Biochemist: The target is a thioredoxin domain-containing protein from Sutterella, possibly just one domain of it, and the binder is an antibody Fv.

Target sequence: MAEILNVDEKNYDEVVLKNEKPVILALGASWCGDCRRARPFYERMAQDYEGHLVFASADSDACPNLKKELGVQHIPTMVIFKNGKPLDGRLVEVKTPSELKAFIDAGLAA

Starting binder: VH: QVQLVQSGAEVKKPGSSVKVSCKASGGTFGISIISWVRQAPGQGLEYLGWILPIIDWAKYNEKFKGRVTITADKSTSTAYMELSSLRSEDTAVYYCAREDFDYDTDEELYYWGQGTMVTVSS VL: DVVMTQSPLSLPVTLGQPASISCRSSQSLLDYGWWAYLYWFQQRPGQSPRRLIYKVSTLDSGVPDRFSGSGSGTDFTLKISRVEAEDVGVYYCMQTSPKSSTFGQGTKLEIK

Predicted starting complex, target first:
Amino acid sequence: MAEILNVDEKNYDEVVLKNEKPVILALGASWCGDCRRARPFYERMAQDYEGHLVFASADSDACPNLKKELGVQHIPTMVIFKNGKPLDGRLVEVKTPSELKAFIDAGLAA
Amino acid sequence: QVQLVQSGAEVKKPGSSVKVSCKASGGTFGISIISWVRQAPGQGLEYLGWILPIIDWAKYNEKFKGRVTITADKSTSTAYMELSSLRSEDTAVYYCAREDFDYDTDEELYYWGQGTMVTVSS
Amino acid sequence: DVVMTQSPLSLPVTLGQPASISCRSSQSLLDYGWWAYLYWFQQRPGQSPRRLIYKVSTLDSGVPDRFSGSGSGTDFTLKISRVEAEDVGVYYCMQTSPKSSTFGQGTKLEIK
């Protein structure tokens, strides 16, 4: 079973910034309908890309400083990190699994 | 008006298979989550699995892995649940359920089919 | 699997009185962050289930406001402030998380 790591402001440095593998981080909230719909897309990608990147998620309400630092205004928002730095791209309010797959593939190639 | 209409009751012999259909009307079928749940007589609800038709991806309760298959036909807006190697303890009402998200209103909608009685007896 | 345990399993109530149903998970749903959800369903005699509450405390459309949900972590509660005759039936909690989806055993509410 592919794992999605729970990130908060205490473990963000270790799980995301200091990770030797690429990390995709999804900021969302349990009250968010778009976030709920995206969940099976994200779970499928975590399964398909197991071993290629680390999948993580953070509750945007519990992580206000991280949300501000990453410039996240709408949820869900996904950000890919490599070598301790966020890539420029953002996937905001993902609608389809194809969008998510394309976002991941582009991030891995960058 | 969203509806889920299931196929009719079935009587099956042990060792055979049953395939129950669940036809959806209204809404956008492809992005719905279609779940299957059963209820043996006098018992509680038991989750079997679900499918997301847009990517043809199903997940199953581990208890039923290997015996249950969930599929969908987007062209007819119909989901199917097939249970193989039937036993008498598989006698139950089988429900489909549909979970939708309305992008215009941000409402989450949850609908159940009428149920399909499957009786397994000699 | 996350096991959901309801209490009580049988709940006789006098009309007009409050009712409370507990649902406990074997693992904290907070461990999944925003990926886990908690639903409450009602099944009236002879009918298909219907959802009453999603996201722990949000009422489905058309559900009377005498129903309420609360809780976090491992402990969740469904309350009916004033039981009416139409509330007779079996109530189920259900969690849905990346690991699995599971129902509680059900609580049969009946008028005494």

Where is the site?

Structural biologist: It spans a helical surface including Arg36, Arg37, Arg39, Pro40, Arg44 and Pro97, strands around Gly28 and Ser57, and nearby loops. Target residues have no prefix, while H: and L: mark the binder's heavy and light chains, each numbered sequentially. Every structure here, and every gain or loss in binding, is computed rather than measured. Each design is compared with the best so far, the parent sequence.

Biochemist: The first design combines H:Trp57 to Phe with L:Trp35 to Asn. H:Trp57 lies against Pro40, Glu43, Arg44 and Gln47. L:Trp35 touches Ile4, Arg39, Tyr42 and Ser57, with hydrogen bonds to Arg39 and Ser57. A help, a hindrance, or neither?

Structural biologist: A predicted hindrance. No reliable bound structure emerges, and neither replacement can be blamed individually.

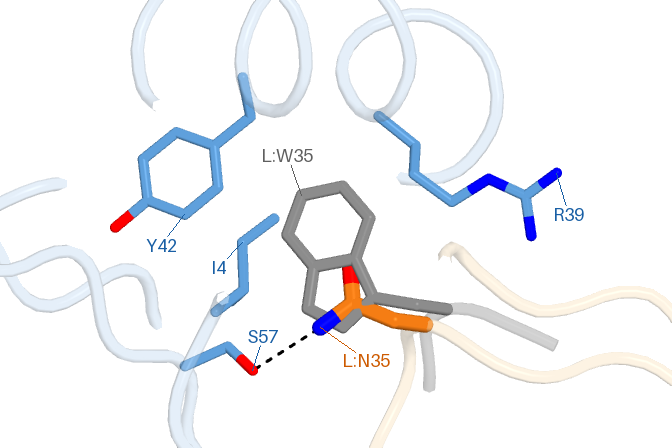
L:Trp35 to Asn near Ile4, Arg39, Tyr42 and Ser57, with the old side chain gray, the new one orange and target residues blue. Each close-up shows one of several predicted models, with close polar atoms joined by dashes; some don't hold up in repeat predictions, and the text doesn't count them.

Biochemist: L:Gly33 grazes Asn6. Would you class L:Gly33 to Tyr as enhancing, neutral or detrimental?

Structural biologist: Detrimental to computed affinity, with the binder's placement uncertain. The loop may need glycine's flexibility, or lack room for a ring.

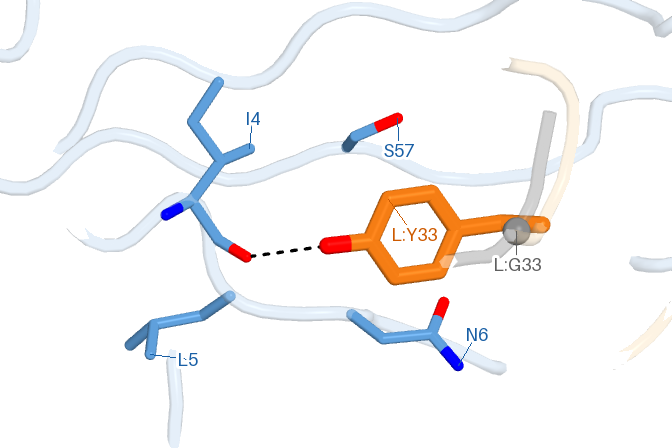
L:Gly33 to Tyr, with Ile4, Leu5, Asn6 and Ser57.

Biochemist: L:Tyr37 rests against Ser30 and Arg36, while L:Lys55 touches Trp31 and hydrogen-bonds to its backbone. Tighter or looser after L:Tyr37 to Glu plus L:Lys55 to Arg?

Structural biologist: Tighter, as modelled, so both enter the parent sequence. L:Glu37 forms salt bridges with Arg36 and Arg39. L:Arg55 lies against Ser30 and Trp31, though close to Arg36's like charge. Nearby, L:Trp34 gains a backbone hydrogen bond to Arg39, while L:Tyr39 lets go of Arg36. A carboxylate plausibly suits these arginines, but the two replacements' effects cannot be separated.

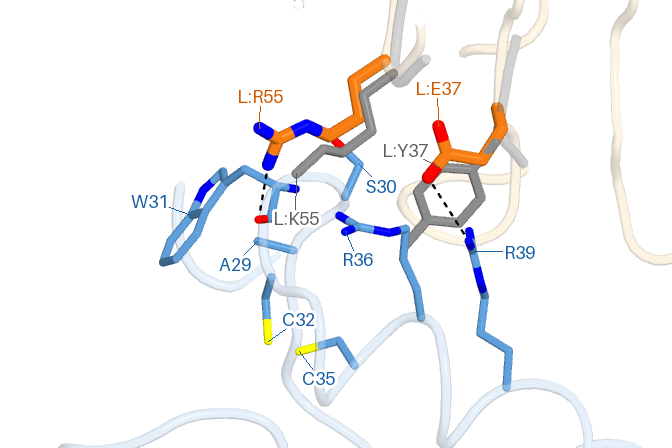
L:Tyr37 to Glu and L:Lys55 to Arg, with Ser30, Trp31, Arg36 and Arg39.

Biochemist: L:Trp34, in CDR-L1, covers Ala26 through Ser30, Cys35, Arg39, Ser57 and Asp59, and hydrogen-bonds to Ala58's backbone. How does binding shift, if at all, with L:Trp34 to Val?

Structural biologist: The prediction shifts sharply downward and offers no dependable complex. Valine probably cannot fill the indole's space, and its side chain donates no hydrogen bond.

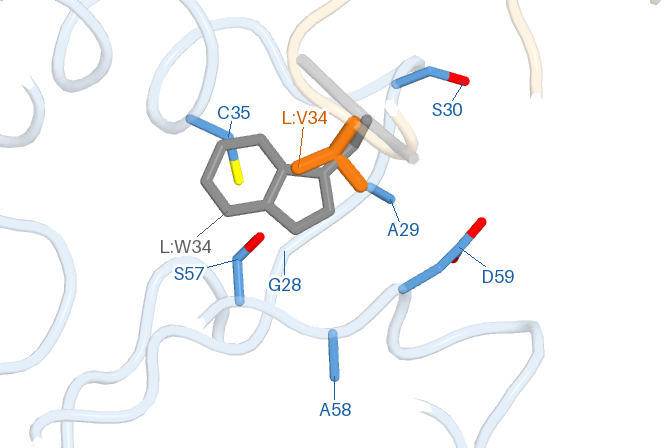
L:Trp34 to Val, with Gly28, Ala29, Cys35, Ser57 and Ala58.

Biochemist: H:Ile55, in CDR-H2, leans on Pro97. Is H:Ile55 to Val an upgrade?

Structural biologist: No, a large predicted downgrade. Isoleucine's extra carbon may be needed to reach Pro97, though there is no trustworthy bound structure to check.

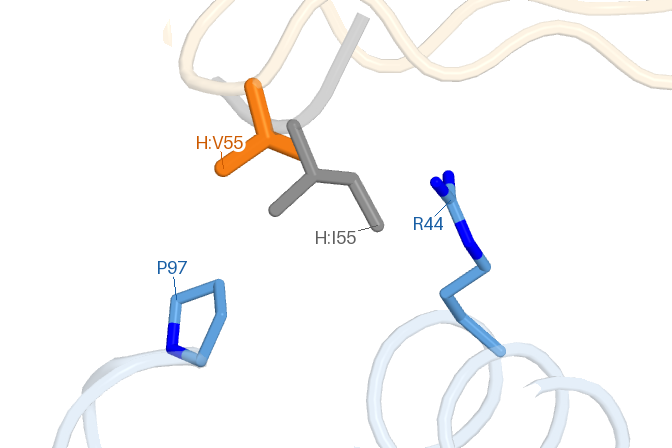
H:Ile55 to Val, with Arg44 and Pro97.

Biochemist: In this parent, H:Trp57 touches Pro40, Glu43 and Arg44, and L:Trp35 adds Glu43 to its earlier partners. Does H:Trp57 to Phe with L:Trp35 to Lys damage binding?

Structural biologist: It does; modelled binding suffers badly, and the arrangement is unresolved. Lysine beside Arg39 could be repelled, but the smaller heavy-chain ring may also contribute.

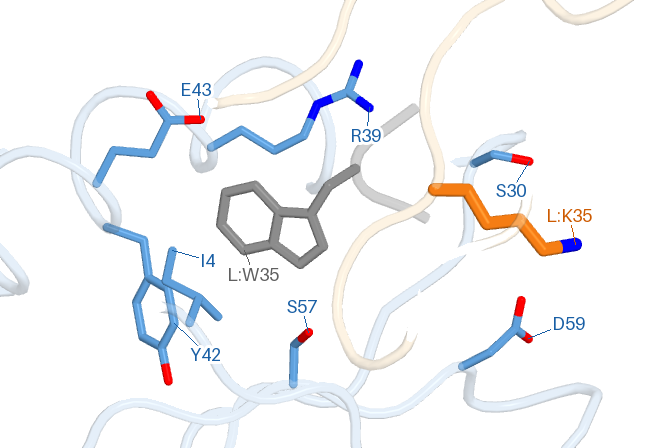
L:Trp35 to Lys, laid onto the earlier design's pose, with Ile4, Arg39, Tyr42, Glu43 and Ser57.

Biochemist: H:Leu52 sits against Pro40 and Phe41. What is your verdict on H:Leu52 to Arg?

Structural biologist: A major hindrance in the prediction, with no convincing fit to the target. That nonpolar patch would probably bury the charge without compensating for it.

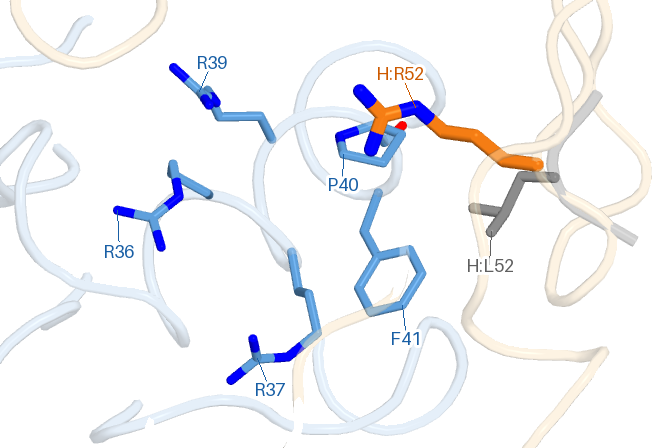
H:Leu52 to Arg, laid onto the earlier design's pose, with Arg37, Pro40 and Phe41.

Biochemist: L:Trp35 still contacts Ile4, Arg39, Tyr42, Glu43 and Ser57, whereas L:Pro98 only brushes Glu43. How would you classify L:Trp35 to Asn with L:Pro98 to Leu?

Structural biologist: Strongly detrimental to expected affinity, and the new contacts cannot be assigned. Both designs containing L:Asn35 fare poorly, which suggests a need for nonpolar surface there, but neither isolates it.

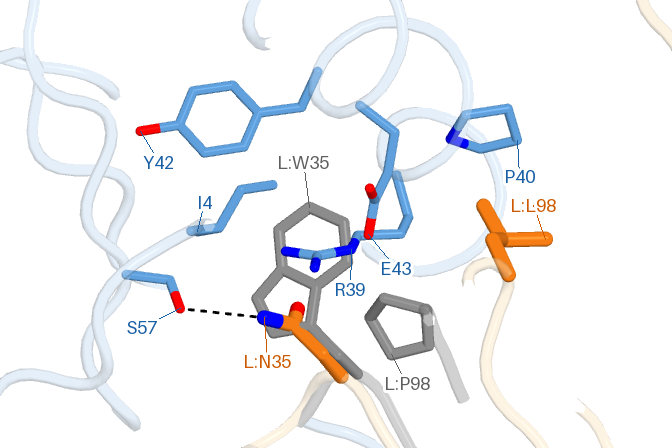
L:Trp35 to Asn and L:Pro98 to Leu, with Ile4, Arg39, Tyr42, Glu43 and Ser57.

Biochemist: H:Phe101, in CDR-H3, touches the target's Gly33. Tighter or looser after H:Phe101 to Leu?

Structural biologist: Much tighter, by prediction, and it joins the parent sequence. Leucine settles against Arg37, while H:Tyr103 loses its hydrogen bond to that residue and L:Arg55 leaves Ser30. A smaller, branched side chain may fit along the arginine better than a rigid ring.

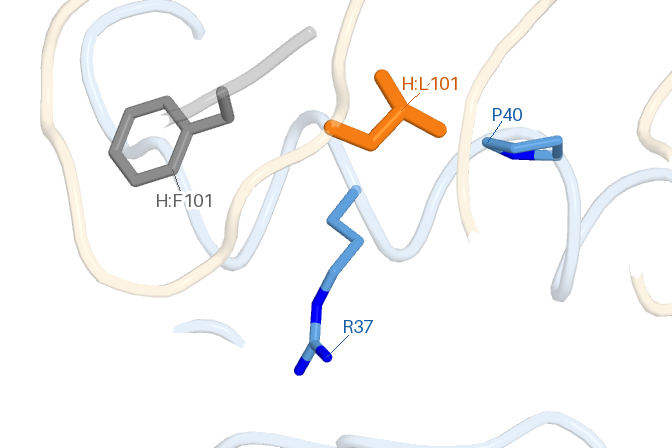
H:Phe101 to Leu, with Arg37 and Pro40, the old binder laid onto the new pose.

Biochemist: L:Pro98, in CDR-L3, still just skims Glu43. Which way does binding move with L:Pro98 to Asn?

Structural biologist: Downward, as computed. Asparagine meets Glu43 more fully, but H:Trp57 loses Pro40 and L:Glu37 loses its packing against Arg39. Proline's rigidity may help position the surrounding interface.

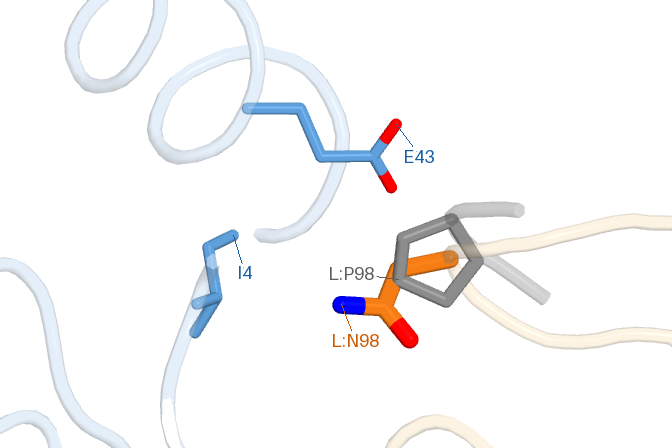
L:Pro98 to Asn, with Ile4 and Glu43.

Biochemist: H:Ile33, in CDR-H1, makes only glancing contact with Pro40. Is H:Ile33 to Val an upgrade?

Structural biologist: No, a steep downgrade in predicted binding. Valine has no persistent target contact, H:Leu101 picks up the target's Gly33, and L:Trp34 loses Leu27. These small changes don't explain so large a drop.

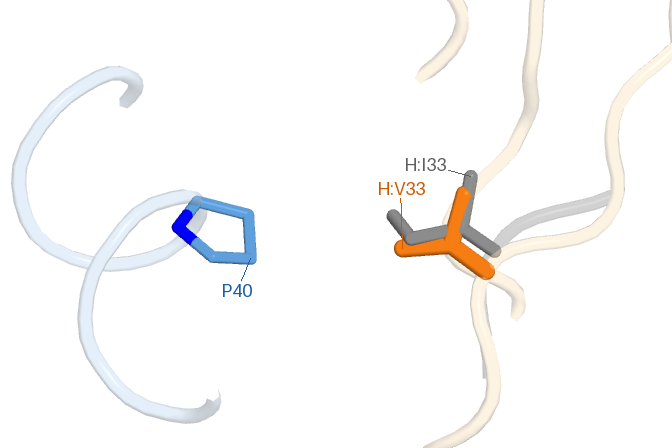
H:Ile33 to Val, with Pro40.

Biochemist: L:Trp35 lies among Ile4, Arg39, Tyr42 and Glu43, and both touches and hydrogen-bonds to Ser57. Does L:Trp35 to Leu damage binding?

Structural biologist: It doesn't; predicted binding improves, and this becomes the parent sequence. Leucine keeps Ile4, Arg39 and Ser57 but gives up Tyr42, Glu43 and the hydrogen bond. H:Glu108 also loses its salt bridge to Arg36, so contacts alone don't account for the gain. Perhaps a compact nonpolar group fits more easily while supplying packing that asparagine and lysine would not.

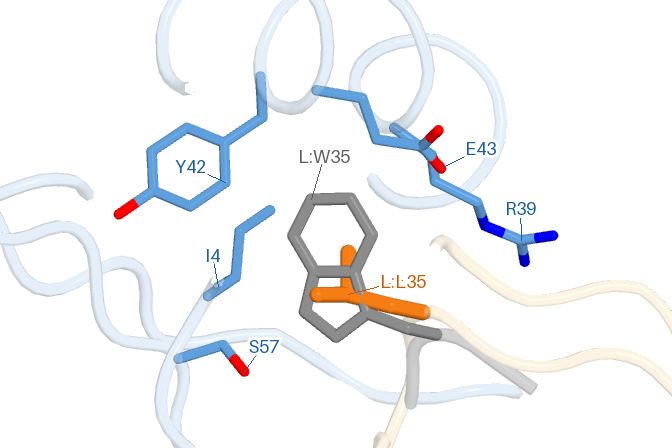
L:Trp35 to Leu, with Ile4, Arg39, Tyr42, Glu43 and Ser57.

Biochemist: L:Tyr32 scarcely reaches Ser57. Stronger or weaker binding with L:Tyr32 to Pro?

Structural biologist: Far weaker, as modelled. Proline grazes Asn6 and Ser57, and L:Trp34 loses contact with Ser57. Its constrained backbone may distort the loop that presents the tryptophan.

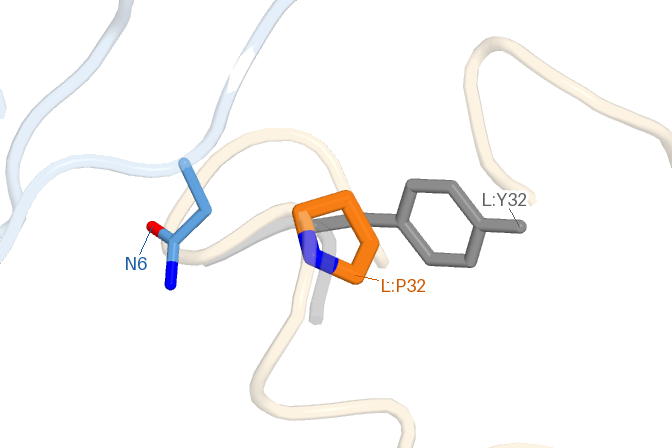
L:Tyr32 to Pro, with Asn6.

Biochemist: L:Trp34 now covers Ala26 through Ala29, Cys35 and Ser57, with hydrogen bonds to Arg39 and Ala58. Is L:Trp34 to Ile enhancing, neutral or detrimental?

Structural biologist: Severely detrimental to computed affinity. Isoleucine reaches only Gly28, Ala29 and Asp59 and makes neither bond. New contacts from H:Tyr103 to Arg37 don't compensate. Like valine, it seems unable to stand in for the broad indole.

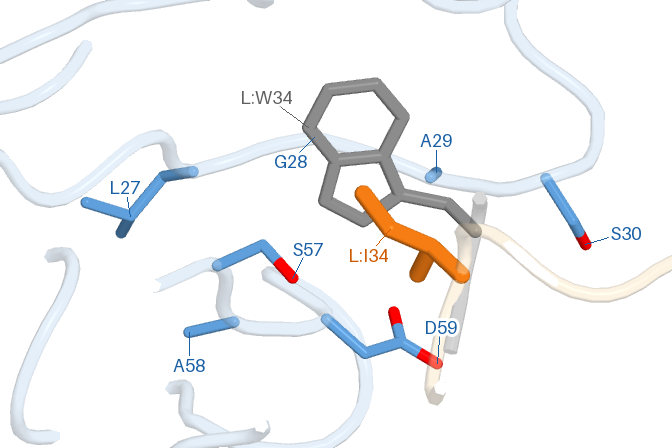
L:Trp34 to Ile, with Gly28, Ala29, Ser57, Ala58 and Asp59.

Biochemist: H:Ile55 now touches Arg44 as well as Pro97, and its backbone hydrogen-bonds to Arg44. Tighter or looser after H:Ile55 to Trp?

Structural biologist: Looser, by prediction. Tryptophan keeps both neighbours and adds Phe41 and Met45, and H:Glu108 regains its salt bridge. However, the hydrogen bond to Arg44 goes, and H:Trp50 and H:Leu52 both lose Pro40. Taken with valine, this suggests a position sensitive to size in both directions.

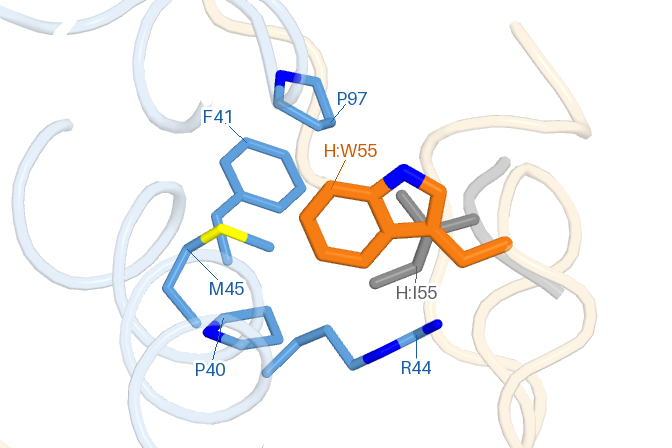
H:Ile55 to Trp, with Pro40, Phe41, Arg44, Met45 and Pro97.

Biochemist: Which design ranks highest overall?

Structural biologist: The one carrying L:Tyr37 to Glu, L:Lys55 to Arg, H:Phe101 to Leu and L:Trp35 to Leu. It is predicted to bind far better than the start, with a confidently modelled interface.

Its sequence: VH: QVQLVQSGAEVKKPGSSVKVSCKASGGTFGISIISWVRQAPGQGLEYLGWILPIIDWAKYNEKFKGRVTITADKSTSTAYMELSSLRSEDTAVYYCAREDLDYDTDEELYYWGQGTMVTVSS VL: DVVMTQSPLSLPVTLGQPASISCRSSQSLLDYGWLAELYWFQQRPGQSPRRLIYRVSTLDSGVPDRFSGSGSGTDFTLKISRVEAEDVGVYYCMQTSPKSSTFGQGTKLEIK

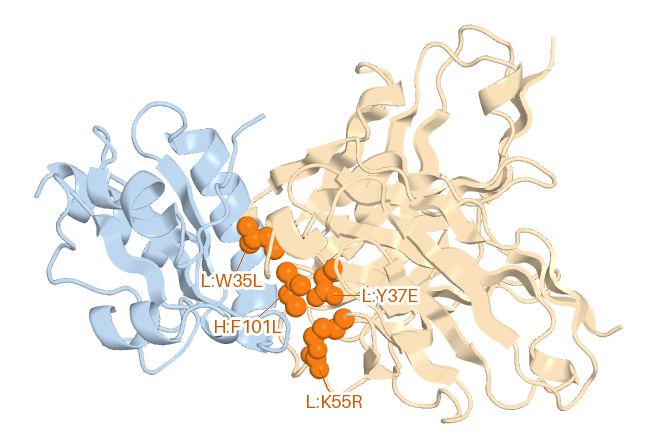
The whole final complex, with the target pale blue, the binder pale orange and side chains that differ from the start as orange spheres.

Biochemist: So what does this target want from a binder?

Structural biologist: Against the strands, the predictions favor tryptophan at L:34, hydrogen-bonded to Ala58's backbone, beside a compact leucine at L:35. Around Trp31, Arg36 and Arg39, they favor acidic L:Glu37 together with L:Arg55, supported only as a pair, and at Arg37 they prefer H:Leu101 to phenylalanine.

Around Pro40, Phe41 and Pro97, they favor closely sized nonpolar side chains, H:Leu52 and H:Ile55. H:Trp50, H:Trp57 and the H:Lys59 salt bridge to Glu43 complete that face, although no design isolates their value.

The predictions argue against small branched residues at L:34, arginine at H:52, and shrinking or enlarging H:Ile55. They also favor keeping H:Ile33, L:Tyr32, L:Gly33 and L:Pro98, which make little contact with the target but may shape the loops that do.